Mutating a minibinder against an SMI1/KNR4 family protein

Target, an SMI1/KNR4 family protein from Pseudomonadota (possibly one domain of it): MLAVPFAFGSSRPSRQTLGIMEETLRCITEQPHIVEILANSFGIEFSRPCDVHLWFRVQAEEKFSPFAGDGAGGVFLFGNASGLILYVTSEGQAGVVAASLTEFLQLVIAYPSWPDLLKFSGGGRLDEMERSASYIKQEGADDIANIEASRSTVVEGLSLPPALSPVSALHHAVAVLGQGVAVLAPDGWVCEGLFGSFVVENNRMWSTA

Starting binder, 73 residues: RWRDRRRLREIIFKYMKERYRDNPGGREWREETRDLMDYAAQVWVDLEYLFDGDYTDEEIFNEVYDLFEEYRR

This is the structural model for those sequences.
Amino acid sequence: MLAVPFAFGSSRPSRQTLGIMEETLRCITEQPHIVEILANSFGIEFSRPCDVHLWFRVQAEEKFSPFAGDGAGGVFLFGNASGLILYVTSEGQAGVVAASLTEFLQLVIAYPSWPDLLKFSGGGRLDEMERSASYIKQEGADDIANIEASRSTVVEGLSLPPALSPVSALHHAVAVLGQGVAVLAPDGWVCEGLFGSFVVENNRMWSTA
Amino acid sequence: RWRDRRRLREIIFKYMKERYRDNPGGREWREETRDLMDYAAQVWVDLEYLFDGDYTDEEIFNEVYDLFEEYRR
């Protein structure tokens, strides 16, 4: 949304893109209550220092800097020129998940289990991701009070604008915005993409027993 | 219940990291960890009882890994 208008592919850092990224990060890190909620309720850990040893290399026309983790060995990085949000899992998958930190936060707030949208995408089909999103919403209904309070606190604390289409934005980021970014393991192996092959229909993950 | 699935991912990462501490980031570690996480996602309904009791992280991992071993044979 707000990040979509920013130019990509420039070898010179955009002051506007860097300024917005730096401002958003500072807004988060200066509010310890928001940092705790993002970690505990949404699984995004901003409190980790950037001196963590990365097991991988990013091959792209710009530098990517780590800024958060997922608690399971995954790393989130931002493009120093573009503000693109790159996600690298501990198990060797990688891809761009958002055009900006704001867009990423909008996704996470709307769909805390957003990685399932990718795992159950039928190989990267938007229509399957939308089906997955529908099932995820139904599953989360029983815990509405706790998650809604956390969402409201983050939205208000960060002045986060509403997202129009977080699922569509995620699909676009993984399928399109990540072109030109490769992530390599120490042995030279290229990490696989983030789209998984599972579908929702007849999958036991979504069945109520 | 998505919080429990996230916790399961964290548990899998923790114990697979220990299991492969001599070759961190290697192909075998990445492939088995991914397969285990995919397995756990596929059979989640059969695993969710592990999060309703007083099971430790280690007990959860051991049970899930044992089932995974049985599955892939």

The binder meets the site with two helices. Helix 1 faces acidic target residues, including Asp70 and Asp116, and a patch of small ones, Ala72, Gly73 and Ser90. Helix 2 runs from the target's Trp55 and Glu91, past Lys119 and Phe198, to a loop carrying Arg204 and Met205.

All structures here are computed, so every effect on binding is a prediction rather than a measurement. Each design is made from, and compared with, the best one so far, called the incumbent.

1. What does Arg5Tyr do? In helix 1, binder Arg5 forms salt bridges with target Asp116 and Glu139 and rests against Met205. Result: The model rates this design far less likely to bind. Tyr5 still touches Met205, but its salt bridges are gone, as is the one between binder Arg9 and target Asp70. A neutral ring probably cannot replace a positive charge beside these acids.

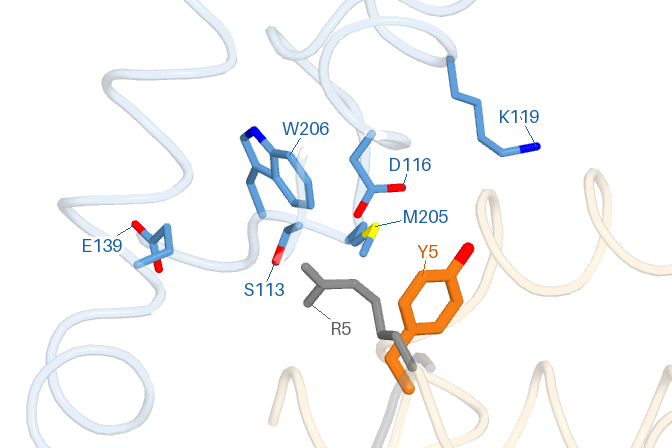
Arg5Tyr near target Asp116, Glu139 and Met205, with the old side chain gray, the new one orange and target residues blue. These views use one predicted model apiece and draw its polar contacts as dashes; only those that persist from model to model count as bonds in the text.

2. How does the shorter acid of Glu10Asp fare? Binder Glu10 only grazes target Asp70, Gly71 and Ala72. Result: Binding becomes far less likely, and the model cannot place the binder reliably. Such faint contacts do not explain the drop, though aspartate's weaker tendency to form helices may contribute.

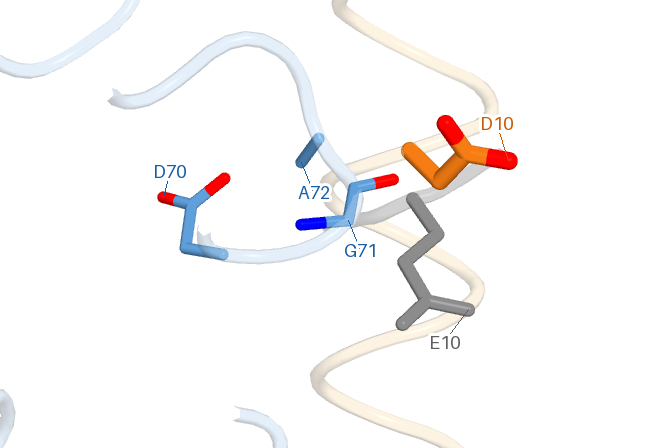
Glu10Asp beside target Asp70, Gly71 and Ala72.

3. What happens with Arg6Tyr and Phe13Leu together? Binder Arg6 hydrogen-bonds to the backbone of target Asn40 and touches Gly43, while binder Phe13 covers target Ala72, Gly73 and Ser90. Result: The pair is far less likely to bind, by the model. No dependable complex emerges, and either mutation could be responsible.

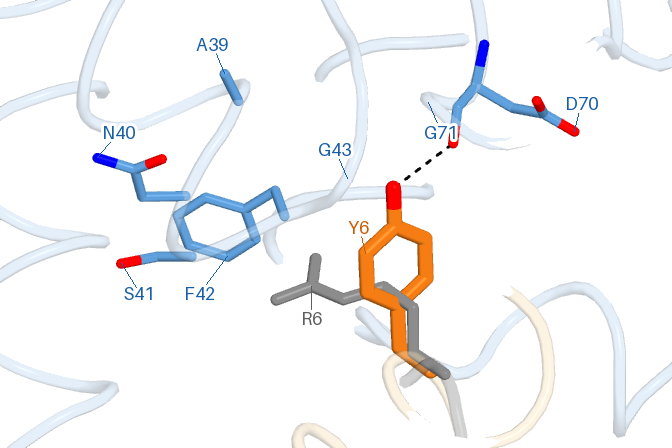
Arg6Tyr with target Asn40, Ser41, Phe42 and Gly43.

4. What about Trp2Met, at the start of helix 1? Binder Trp2 lies against target Pro112, Ser113 and Ile147. Result: The model finds this design more likely to bind, and it becomes the incumbent. Met2 keeps only Pro112, and binder Arg5 loses its bridge to target Glu139. The contacts do not account for the gain; perhaps a flexible chain fits here more easily than a rigid indole.

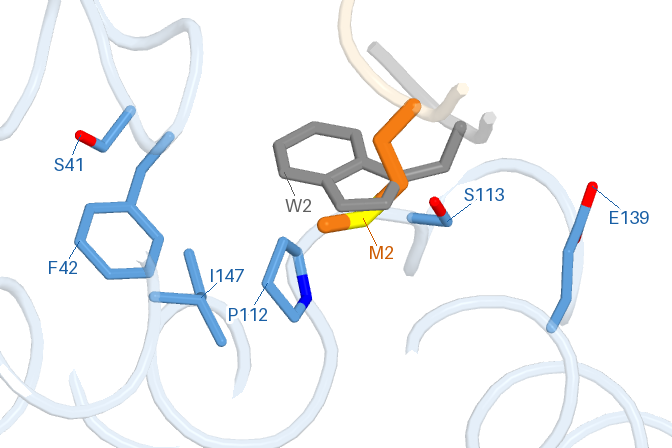
Trp2Met among target Pro112, Ser113, Glu139 and Ile147.

5. How does the larger ring of Phe13Trp compare? Binder Phe13 sits on target Ala72, Gly73 and Ser90. Result: This design is predicted to be less likely to bind. Trp13 holds Ala72 and Gly73 but loses Ser90, and binder Trp44 parts from target Met205. The indole may be too bulky to lie the way the phenyl ring does.

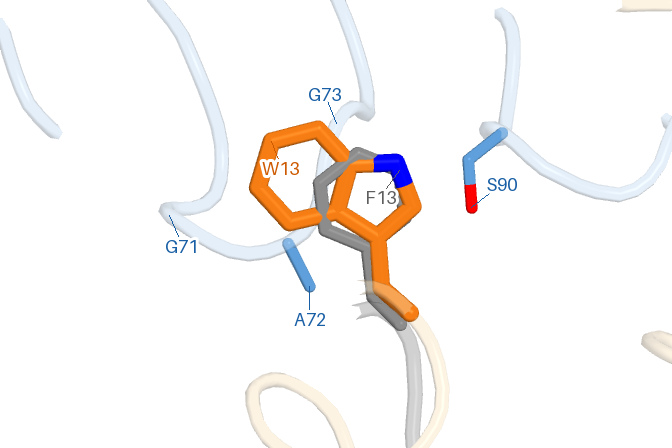
Phe13Trp over target Gly71, Ala72, Gly73 and Ser90.

6. And Phe13Thr? This replaces the ring over target Ala72, Gly73 and Ser90 with a small polar side chain. Result: By the model, binding is far less likely. Thr13 touches Ala72 and hydrogen-bonds to its backbone, but reaches neither Gly73 nor Ser90. Small residues leave backbone exposed for a flat ring to cover, and a hydrogen bond seems a poor trade for that coverage.

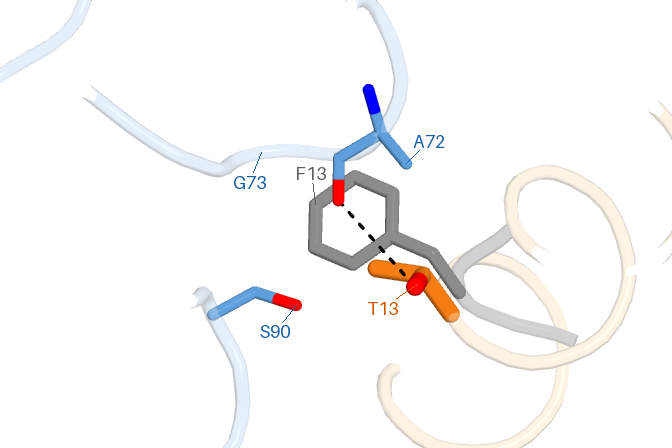
Phe13Thr over target Ala72, Gly73 and Ser90.

7. What does Ala41Leu change in helix 2? Binder Ala41 touches target Lys119 and Phe120. Result: The design is about as likely to bind in the model, so the incumbent stays. Leu41 keeps Lys119 and exchanges Phe120 for target Phe198 and Met205. There appears to be room for a larger hydrophobic group, but no net reward.

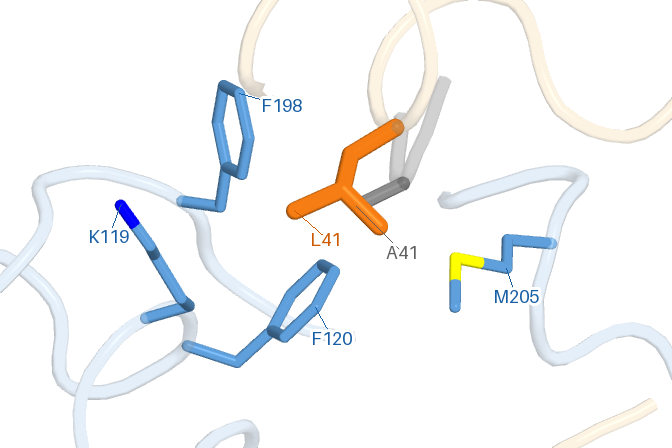
Ala41Leu among target Lys119, Phe120, Phe198 and Met205.

8. What comes of Gly25Tyr? Binder Gly25 sits in the loop between the two helices and has no lasting contact with the target. Result: Predicted binding becomes more likely, and Tyr25 joins Met2 in the incumbent. The tyrosine settles against target His53, Trp55 and Ser90, and binder Trp29 gains a hydrogen bond to the Ser90 backbone. The ring probably helps by covering surface that glycine could not reach.

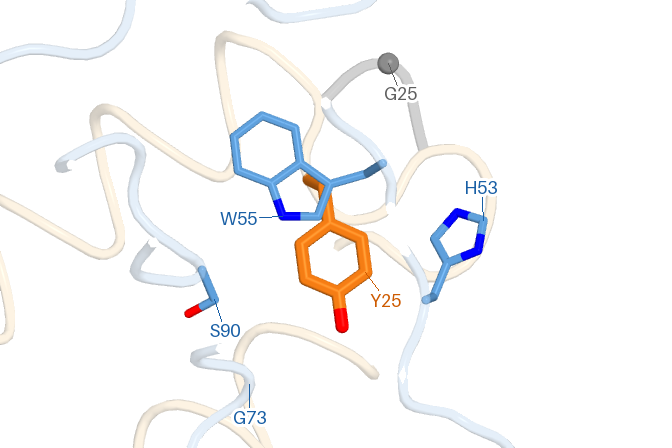
Gly25Tyr near target His53, Trp55 and Ser90, with the old binder laid onto the new pose.

9. How does Arg5Lys compare? In the incumbent, binder Arg5 pairs with target Asp116 and leans on Met205. Result: The model sees binding as about equally likely, and Arg5 stays. Lys5 bridges to target Asp116 and Glu139 while giving up Met205. Set beside Arg5Tyr, this suggests that positive charge matters more here than arginine's particular shape.

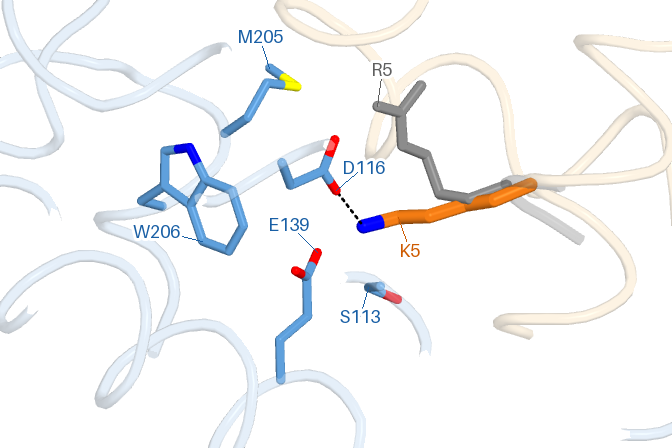
Arg5Lys with target Asp116, Glu139 and Met205.

10. What is the effect of Arg34Tyr? In helix 2, binder Arg34 lies along target Glu91 and Gln93 and forms a salt bridge with Glu192. Result: The variant is far less likely to bind, by the model, which finds no convincing placement for it. This acidic patch plausibly needs the charge and reach of arginine.

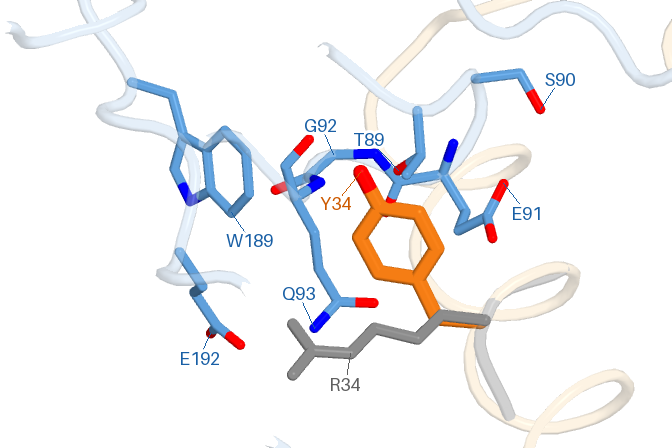
Arg34Tyr, laid onto the earlier design's pose, near target Glu91, Gln93 and Glu192.

11. What if Arg30Glu comes with Val45Tyr? Binder Arg30 contacts target Trp55, Glu91, Gly92 and Trp189. Binder Val45 touches target Arg204, Trp206 and Ser207 and shares a backbone hydrogen bond with Arg204. Result: Binding is predicted to be far less likely, and the binder's position becomes uncertain. Glu30 might repel target Glu91, or Tyr45 might crowd the target loop; the two effects cannot be separated.

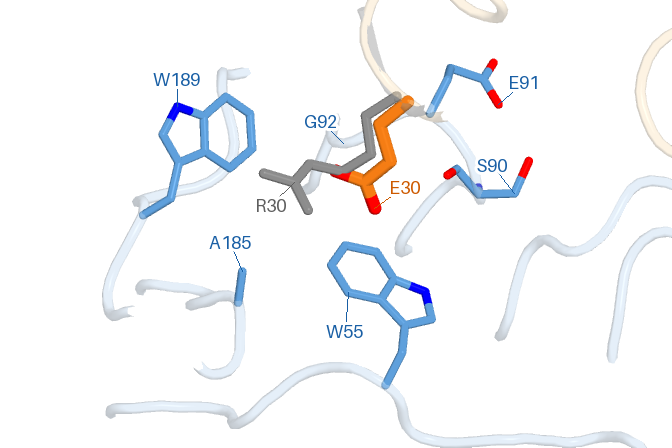
Arg30Glu, laid onto the earlier design's pose, near target Trp55, Glu91 and Trp189.

12. How do Glu10Asp and Asp38Leu behave together? Binder Glu10 now sits near the like charge of target Glu45, while binder Asp38 pairs with target Lys119 and touches Phe198. Result: The model makes this design far less likely to bind and gives no trustworthy arrangement. Leucine cannot form a salt bridge, but Glu10Asp was already very damaging alone, so the cost of Asp38Leu is unknown.

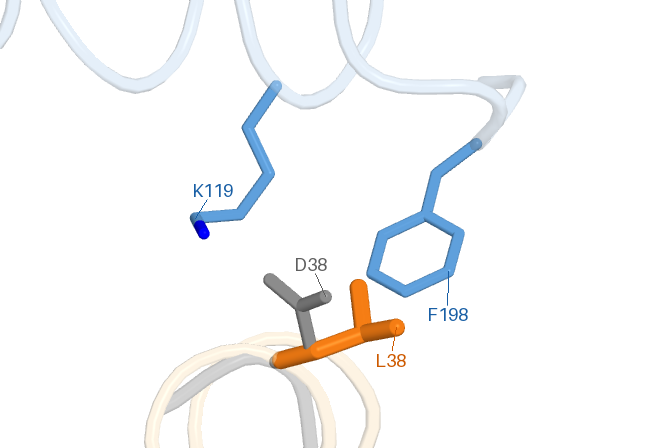
Asp38Leu, laid onto the earlier design's pose, beside target Lys119 and Phe198.

13. What follows from Phe13Met with Trp44Phe? Binder Phe13 covers target Ala72, Gly73 and Ser90. Binder Trp44 rests on target Met205 and makes a backbone hydrogen bond with Arg204. Result: This combination is far less likely to bind, according to the model. Met13 misses Gly73, Phe44 has no stable target contact, and binder Trp29 loses its hydrogen bond to Ser90. Reduced coverage at either mutated position could explain the drop.

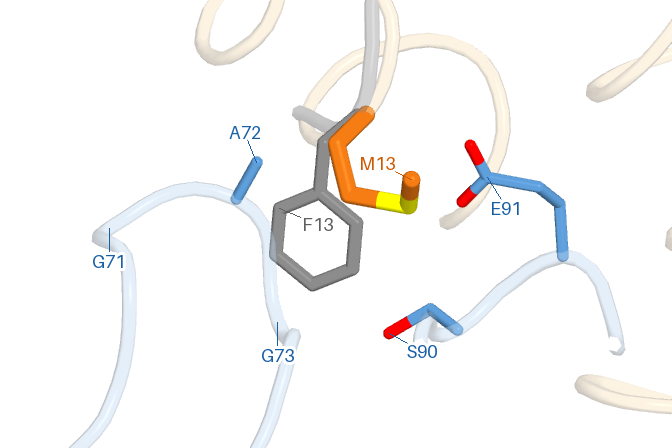
Phe13Met over target Ala72, Gly73 and Ser90.

14. What does the more polar side chain of Met37Gln do? Binder Met37, in helix 2, touches target Glu91. Result: The predicted likelihood of binding hardly moves, and Met37 is kept. Gln37 touches Glu91 too, so similar length may suffice. Binder Gln42 and Val45 lose their backbone hydrogen bonds to target Arg204 without evident net cost.

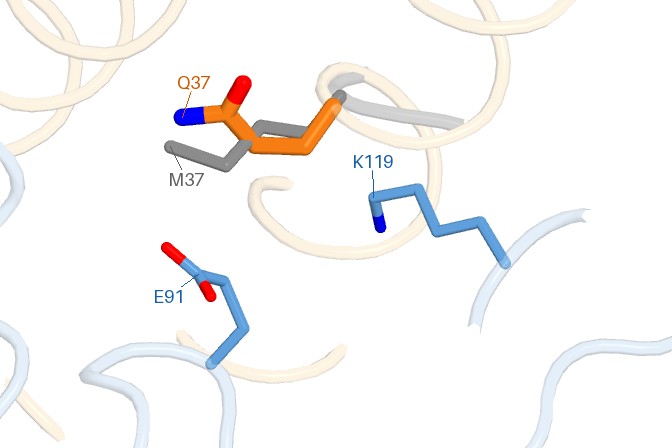
Met37Gln with target Glu91 and Lys119.

15. How does the extra carbon of Val45Ile play out? Binder Val45 meets target Arg204, Trp206 and Ser207. Result: By the model, the design is about as likely to bind as the incumbent, which stands. Ile45 loses Trp206 but retains the other contacts, including the backbone hydrogen bond to Arg204. Either branched hydrophobic residue seems to fit.

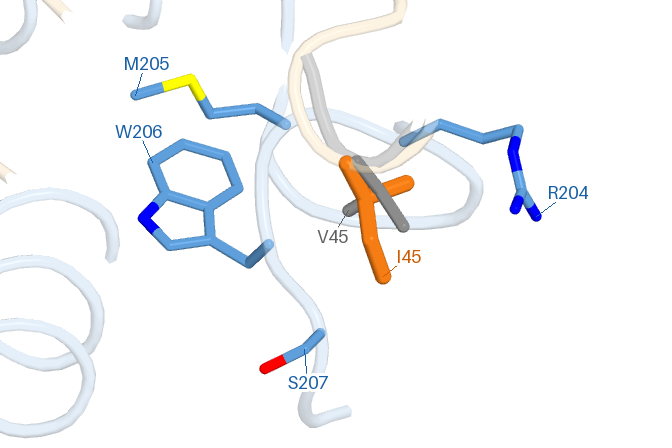
Val45Ile against target Arg204, Met205, Trp206 and Ser207.

16. What about Phe13Leu with Gln42Thr? Binder Phe13 spans target Ala72, Gly73 and Ser90. Binder Gln42 touches target Phe198 and shares backbone hydrogen bonds with Arg204 and Met205. Result: The model judges binding far less likely. Leu13 retains only Ala72, and Thr42 only the bond to Met205. Neither mutation is isolated, although every design lacking a ring at binder position 13 has dropped sharply.

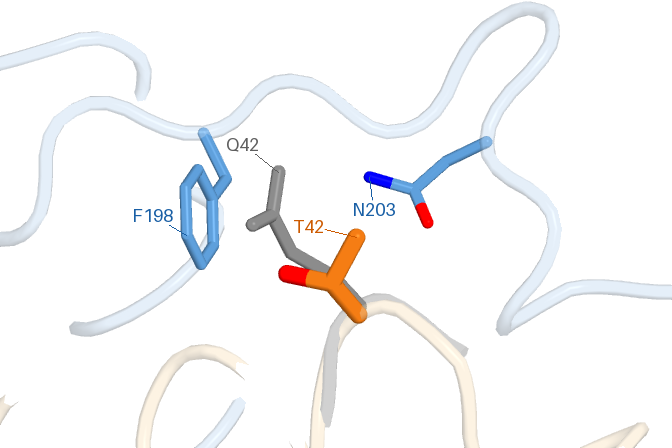
Gln42Thr beside target Phe198 and Asn203.

17. How do Arg6Phe and Phe13Tyr fare as a pair? Binder Arg6 engages the target's Asn40 backbone and Gly43, and binder Phe13 lies on target Ala72, Gly73 and Ser90. Result: Binding is about equally likely in the model, and neither mutation is carried forward. Phe6 rests on target Ser41, Phe42 and Gly43, while Tyr13 preserves the contacts of Phe13. That hints that design 3 suffered more from Leu13 than from a ring at position 6, though the rings differ.

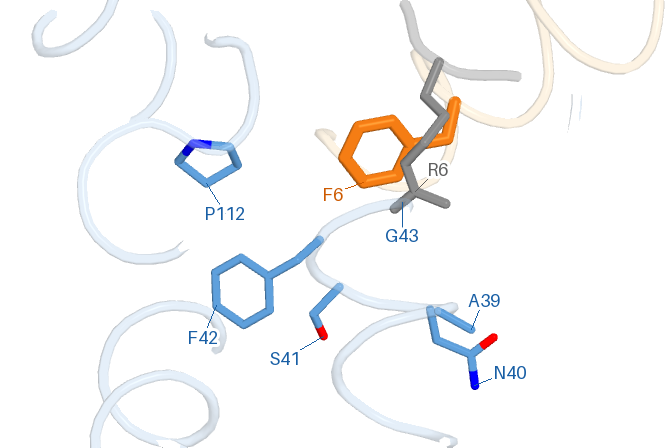
Arg6Phe with target Asn40, Ser41, Phe42 and Gly43.

18. What do Arg27Gln and Trp29Phe do early in helix 2? Binder Arg27 has no persistent target contact, while binder Trp29 touches target Ser90 and hydrogen-bonds to its backbone. Result: The pair is more likely to bind, by the model, and both enter the incumbent. Gln27 makes no steady contact either, and Phe29 stays on Ser90 without the hydrogen bond. Binder Arg6 gains a hydrogen bond to the backbone of target Ser41, and binder Arg9 gains one to target Tyr87. The binder may seat itself better, but neither mutation can be credited alone.

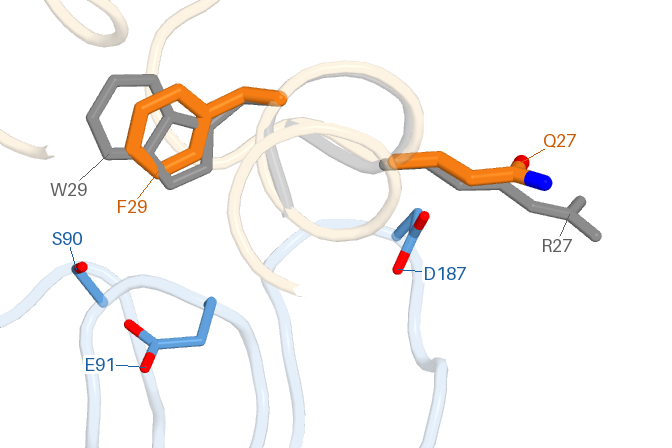
Trp29Phe and Arg27Gln with target Ser90, Glu91 and Asp187.

Design 18 is the best overall. It carries Trp2Met, Gly25Tyr, Arg27Gln and Trp29Phe, and the model places it confidently and finds it far more likely to bind than the starting binder.

Final sequence: RMRDRRRLREIIFKYMKERYRDNPYGQEFREETRDLMDYAAQVWVDLEYLFDGDYTDEEIFNEVYDLFEEYRR

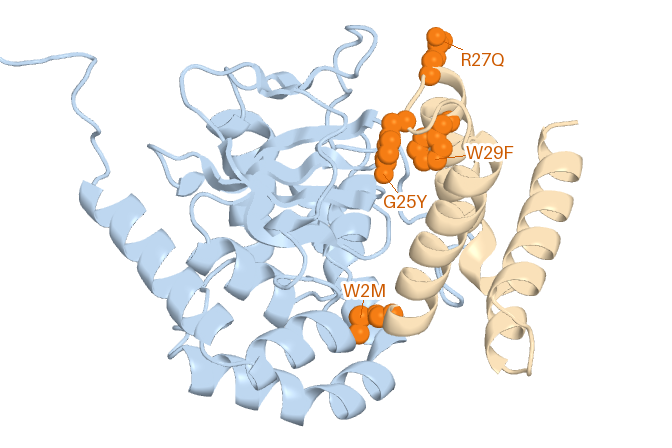
The whole final complex, with the target pale blue, the binder pale orange and the side chains that differ from the start as orange spheres.

So what does this target want from a binder? Along helix 1, the predictions favor a positive charge at position 5, arginine or lysine, facing target Asp116. At position 13 they favor a single aromatic ring across target Ala72, Gly73 and Ser90: phenylalanine, or possibly tyrosine, which was tested only in a pair. Methionine is preferred to tryptophan at position 2, where it ends up against target Ser113 and Asp143. In the binder's loop, Tyr25 extends the interface onto target His53 and Trp55.

Along helix 2, the predictions favor Arg34 opposite target Glu192, and Gln27 and Phe29 as a pair. Binder Arg30, Asp38, Gln42 and Trp44 all contact the target and are sensible to keep, though each was changed only alongside another mutation. There is some latitude at binder positions 37, 41 and 45, where glutamine, leucine and isoleucine, respectively, make little predicted difference.

The predictions argue against swapping binder Arg5 or Arg34 for tyrosine, removing the ring at position 13 or enlarging it to tryptophan, and shortening Glu10 to aspartate, even though that residue has only light contact with the target.